Designing a nanobody against a Nocardia helix-turn-helix transcriptional regulator

Target sequence, possibly one domain of the protein: MTTQHLVSRGFVDAAPVRKRIREFLDAKYSLYQLHKLTGVNTTTLGRIVNGNTSFADPDIAAIITSTTVADADAVYKPAIDPALLERIVDGEPCTPPLAKDKPAYARTLHGTYGWGSGRIADALSMSGTAVNKAISEAVA

Starting nanobody, numbered sequentially like the target: QVQLQESGGGLVQAGGSLRLSCAASGSVSSDDTMGWYRQAPGKQREFVAISTELRNIYAGSVKGRFTISRDNAKNTVYLQMNSLEPEDTAVYYCNVRSDIDSYWGQGTQVTVSA

All structures here, and all gains, losses and ties in binding, are computed rather than measured.

1. What happens on changing the binder's aspartate 31 to glutamate in CDR1 and aspartate 99 to arginine in CDR3? Prediction: binding is essentially unchanged. Position 31 grazes target Lys36 with either acid, and position 99 goes from brushing target His35 and Asn41 to brushing only Asn41. Such marginal contacts may explain why even a charge reversal matters little. The starting sequence remains the working design.

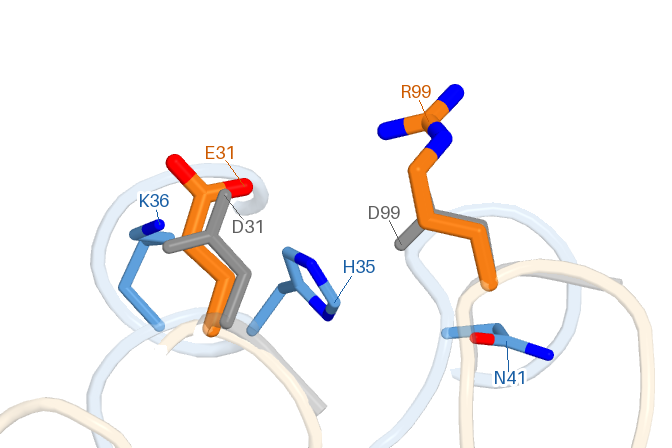
Aspartate 31 to glutamate and aspartate 99 to arginine near target His35, Lys36 and Asn41, with old side chains gray, new ones orange and target residues blue. Each close-up shows one of several predicted models, with close polar atoms joined by dashes; the text counts only contacts that most of the models share.

2. How does the binder fare with aspartate 31 to alanine and, in CDR2, glutamate 53 to aspartate, leucine 54 to methionine and isoleucine 57 to leucine? Prediction: binding is weaker, so the variant is dropped. Asp53 keeps the salt bridge to target Lys36, and Met54 still lies against target Lys36, Val75 and Tyr76. Leu57 settles on target Ile63, whereas isoleucine lightly touched a wider patch. With so much preserved, the contacts offer no clear cause.

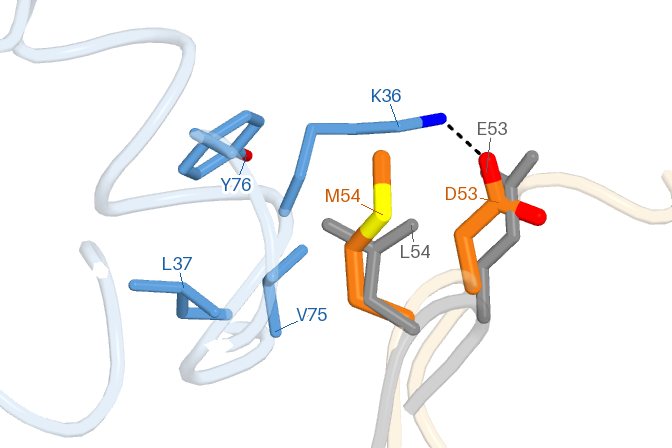
Leucine 54 to methionine and glutamate 53 to aspartate, with target Lys36, Leu37, Val75 and Tyr76.

3. What follows from threonine 52 to valine and isoleucine 57 to tyrosine, both in CDR2? Prediction: binding is much weaker, and no reliable complex emerges. Thr52 had hydrogen-bonded to the backbone of target Lys36 while resting on Leu37 and Thr38. Valine has a similar shape but no hydroxyl, and tyrosine adds bulk at 57. Either could be responsible, and neither is kept.

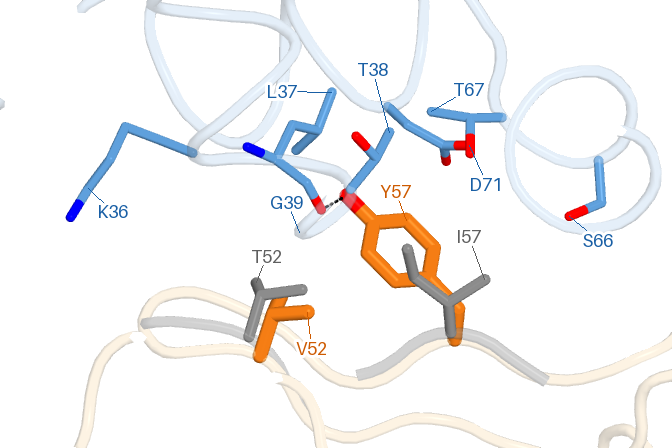
Threonine 52 to valine and isoleucine 57 to tyrosine, with target Lys36, Leu37, Thr38, Ser66 and Thr67.

4. What is the effect of leucine 54 to isoleucine with tyrosine 58 to threonine in CDR2? Prediction: the pair weakens binding and is discarded. Leu54 reached target Val75 and Tyr76, but Ile54 meets only Lys36 and Leu37, perhaps because branching nearer the backbone redirects its bulk. Thr58 also loses tyrosine's faint contact with target Ser66.

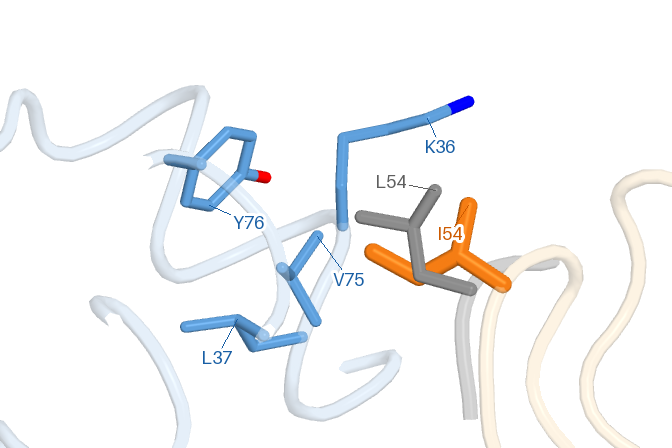
Leucine 54 to isoleucine, with target Lys36, Leu37, Val75 and Tyr76.

5. What if aspartate 31 to glutamate is paired with serine 98 to asparagine in CDR3? Prediction: binding is stronger, and this becomes the working design. Glu31 skims target Lys36 as aspartate did. Ser98 had no lasting contact, whereas Asn98 just reaches target His35 and Asn41. These light touches hardly explain the gain, and neither replacement can take sole credit.

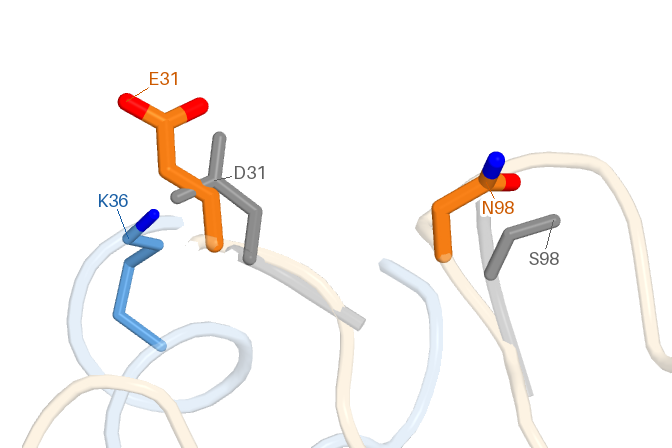
Aspartate 31 to glutamate and serine 98 to asparagine, with target Lys36.

6. How does binding respond to threonine 33 to isoleucine in CDR1, plus isoleucine 50 to threonine, threonine 52 to asparagine and arginine 55 to asparagine in CDR2? Prediction: it is weaker, and the working design stands. Positions 33 and 50 still meet target Gly39 and Ile63, respectively. Asn52 hydrogen-bonds to the target's Leu37 backbone but loses threonine's packing on Leu37 and Thr38, while Asn55 gives up the salt bridge to target Asp71. Framework Phe47 also loses its backbone hydrogen bond to target Asp59. The cost may be spread over several of these changes.

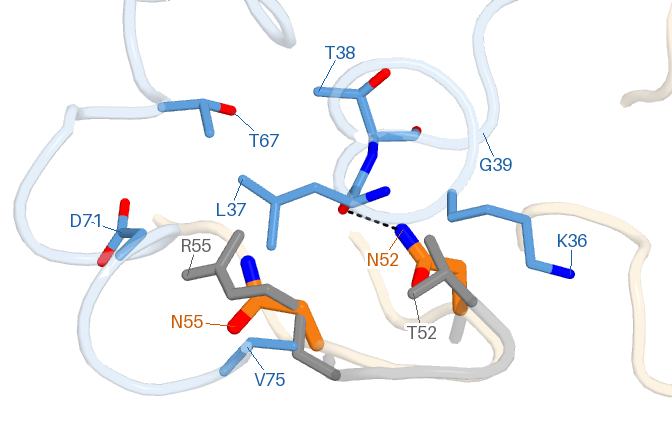
Threonine 52 to asparagine and arginine 55 to asparagine, with target Lys36, Leu37, Thr38 and Asp71.

7. What comes of glutamate 31 to tyrosine and threonine 33 to valine in CDR1? Prediction: binding is about the same, and neither is adopted. Tyr31 loses a faint contact with target Lys36. Val33 rests on target Gly39 as threonine did, suggesting that this spot needs no hydroxyl. Added framework packing on target Arg9 and Asp59 may offset the contacts that binder Asp99 loses with target His35, Asn41 and Thr42.

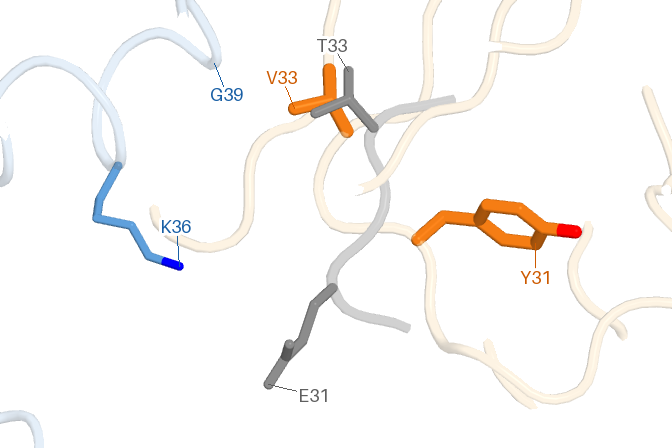
Glutamate 31 to tyrosine and threonine 33 to valine, with target Lys36 and Gly39.

8. What about glutamate 31 to aspartate together with arginine 97 to glycine in CDR3? Prediction: weaker binding results, so both are set aside. Asp31 has no steady contact, and glycine removes Arg97's hydrogen bond to the backbone of target Gly39. Arginine is a long hydrogen-bond donor well suited to reaching backbone oxygens, so its loss is the likelier cause.

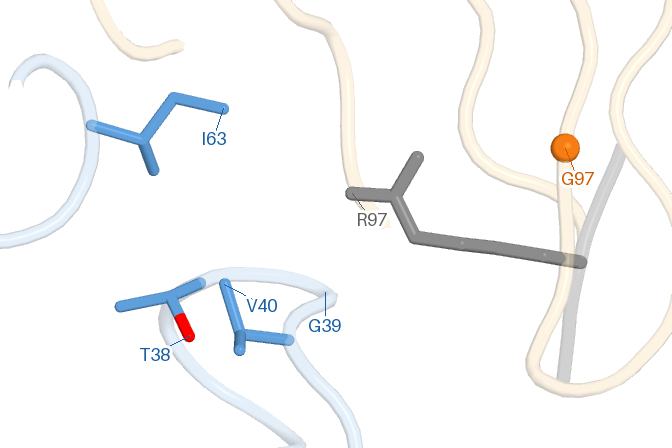
Arginine 97 to glycine, with target Thr38, Gly39, Val40 and Ile63.

9. How do glutamate 31 to threonine and arginine 97 to leucine affect the complex? Prediction: binding is far weaker, and the variant is rejected. Thr31 makes no stable contact. Leu97 only brushes target Gly39, and its side chain cannot form arginine's hydrogen bond. Binder Phe47 loses its bond to target Asp59, and binder Asp99 its packing on His35 and Asn41. Together with variant 8, this suggests that bulk at 97 cannot substitute for arginine's polar tip.

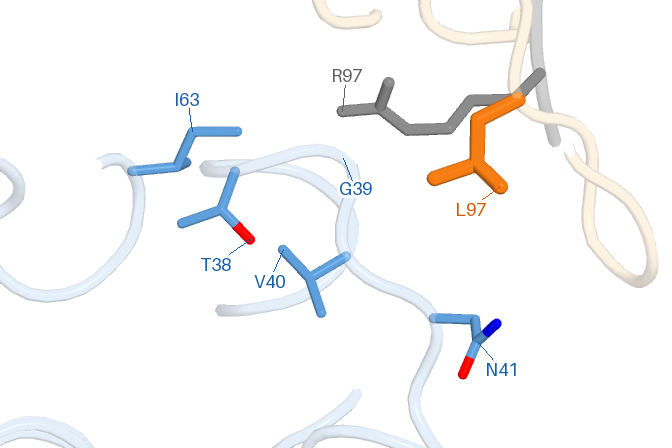
Arginine 97 to leucine, with target Thr38, Gly39, Val40 and Asn41.

10. What is the outcome of glutamate 31 to arginine, threonine 52 to arginine, isoleucine 57 to methionine and aspartate 99 to asparagine? Prediction: binding is much weaker, with no dependable docking arrangement, so none is retained. Thr52 had sat against target Leu37 and Thr38, where arginine may not fit, and Asp99 had hydrogen-bonded to target Thr42. The added positive charge could also be unwelcome near target Lys36. Without a trustworthy structure, these remain guesses.

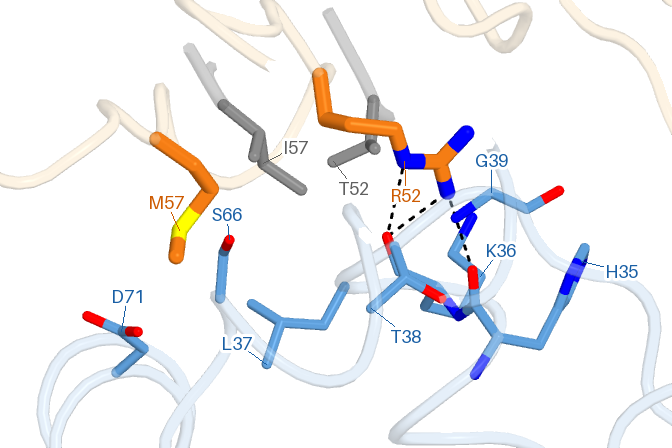
Threonine 52 to arginine and isoleucine 57 to methionine, with target Lys36, Leu37, Thr38 and Ser66.

11. Where do isoleucine 50 to leucine and glutamate 53 to phenylalanine in CDR2 lead? Prediction: to weaker binding, leaving the working design as it is. Leu50 still contacts target Ile63. Phe53 lies against target Lys36 but cannot pair with its charge, and binder Arg55 loses its salt bridge to target Asp71. The lost charge pairs may contribute, although variant 2 suggests that an acid at 53 is no guarantee.

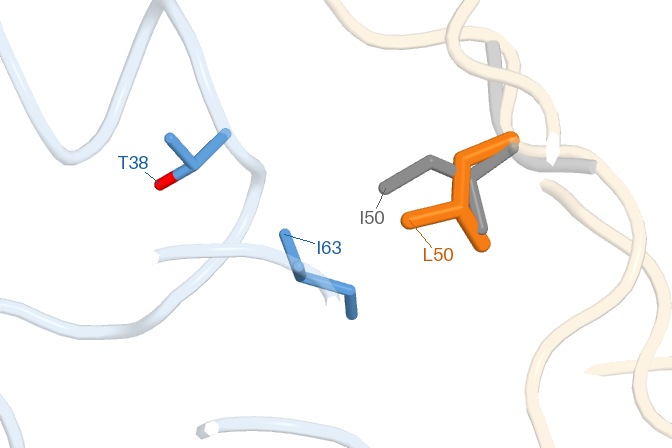
Isoleucine 50 to leucine, with target Thr38 and Ile63.

12. What does threonine 33 to valine do alongside arginine 55 to serine? Prediction: binding is stronger, and both enter the working design. Val33 now only grazes target Gly39. Ser55 keeps contact with target Leu37 but gives up the salt bridge to Asp71, which thus appears dispensable. Binder Ile57 gains packing on target Ser66 and Thr67, and binder Thr52 bonds to the Leu37 backbone. A smaller residue at 55 may let CDR2 settle closer, though asparagine there did not rescue variant 6.

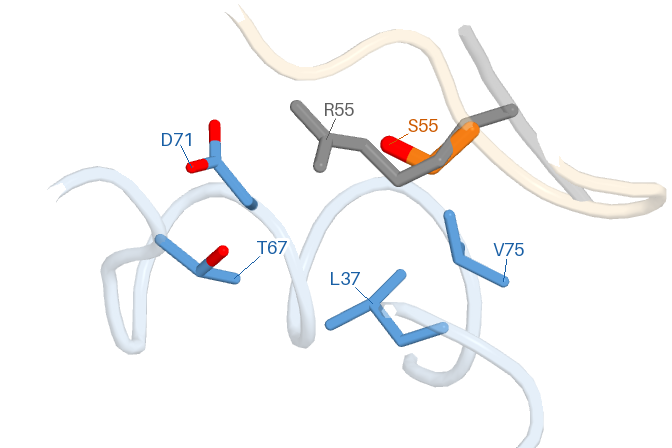
Arginine 55 to serine, with target Leu37, Thr67, Asp71 and Val75.

13. What happens with valine 33 to proline, threonine 52 to tryptophan, alanine 59 to valine and arginine 97 to histidine, spread over all three CDRs? Prediction: binding is far weaker, and all are discarded. Pro33 rests on target Gly39, and position 59 still skims target Ser66. Trp52 trades threonine's hydrogen bond and packing at target Leu37 and Thr38 for contact with His35, Lys36 and Gly39. His97 loses the Gly39 bond, and binder Tyr58 loses its backbone bond to target Ser66. The large ring at 52 may displace the loop.

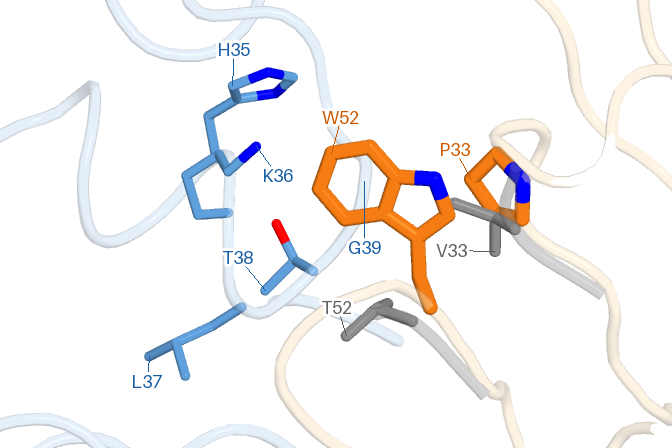
Threonine 52 to tryptophan and valine 33 to proline, with target His35, Lys36, Leu37, Thr38 and Gly39.

14. How does CDR2 respond to leucine 54 to arginine and isoleucine 57 to tyrosine? Prediction: much weaker binding rules this variant out, and the nanobody docks differently. Position 54 leaves target Lys36, Val75 and Tyr76 for Pro58 and Asp59. Position 57 leaves target Thr38, Ser66 and Thr67 to contact Ile63 and hydrogen-bond to Asp59. The original site probably accommodates charge at 54 or a ring at 57 poorly.

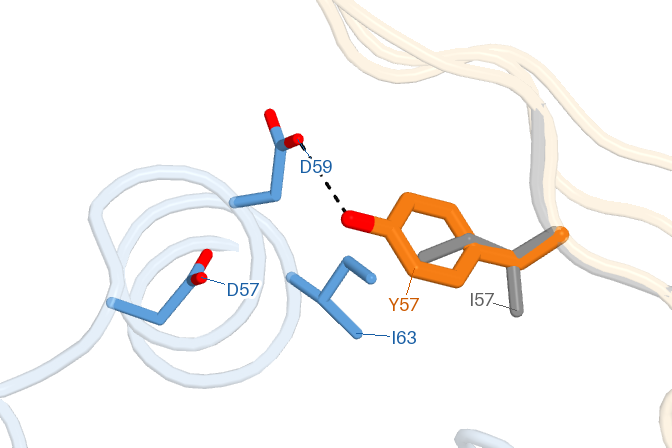
Isoleucine 57 to tyrosine, with the old binder laid onto the new pose, near target Asp57, Asp59 and Ile63.

15. What results from serine 30 to isoleucine in CDR1, serine 55 to isoleucine in CDR2, and aspartate 99 to glutamate and aspartate 101 to asparagine in CDR3? Prediction: binding is stronger, and all four are carried forward. Positions 30 and 101 have no steady target contact before or after. Ile55 offers target Leu37 a more hydrophobic partner, and binder Leu54 now meets Leu37 too. The longer Glu99 hydrogen-bonds to and rests against target His35, which aspartate only brushed. Positions 55 and 99 are plausible contributors, but neither is tested alone.

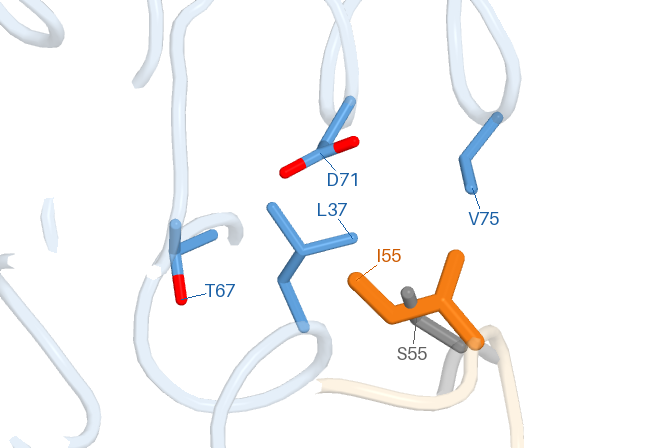
Serine 55 to isoleucine, with target Leu37, Thr67, Asp71 and Val75.

Variant 15 is the best design overall, with a confidently modelled interface and predicted binding far stronger than the start's. It carries Ile30, Glu31, Val33, Ile55, Asn98, Glu99 and Asn101.

Final sequence: QVQLQESGGGLVQAGGSLRLSCAASGSVSIEDVMGWYRQAPGKQREFVAISTELINIYAGSVKGRFTISRDNAKNTVYLQMNSLEPEDTAVYYCNVRNEINSYWGQGTQVTVSA

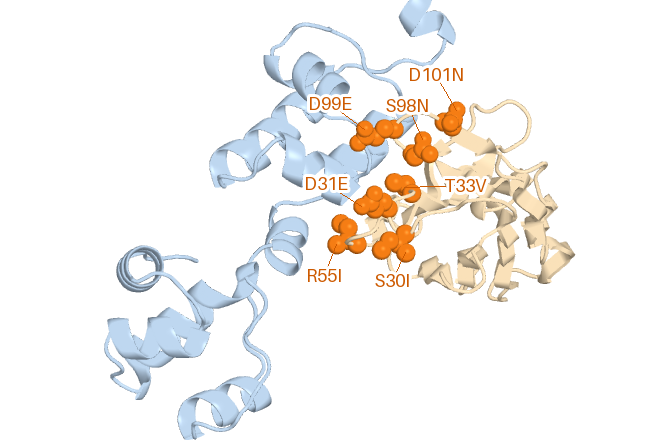
The whole final complex, with the target pale blue, the binder pale orange and side chains that differ from the start as orange spheres.

The predictions favor an interface centered on CDR2, though every variant combines replacements, so individual preferences are inferred. Position 52 suits a small hydroxyl-bearing threonine that fits against target Leu37 and Thr38 and bonds to the backbone. Aliphatic side chains surround it: Ile50 on target Ile63, Leu54 on Leu37, Val75 and Tyr76, Ile55 on Leu37, and Ile57 on Thr38, Ser66 and Thr67. Framework Tyr37 and Phe47 add aromatic packing across target Asp59, Ala62 and Ile63.

The favored polar links are binder Glu53 to target Lys36, Arg97 to the Gly39 backbone, Glu99 to His35, and the backbones of Phe47 and Tyr58 to Asp59 and Ser66, respectively. The salt bridge to target Asp71 seems optional. The predictions argue against replacing Thr52 or Arg97, against a ring at 53 or 57 and against charge at 54, and even conservative replacements at 50, 54 and 57 call for caution.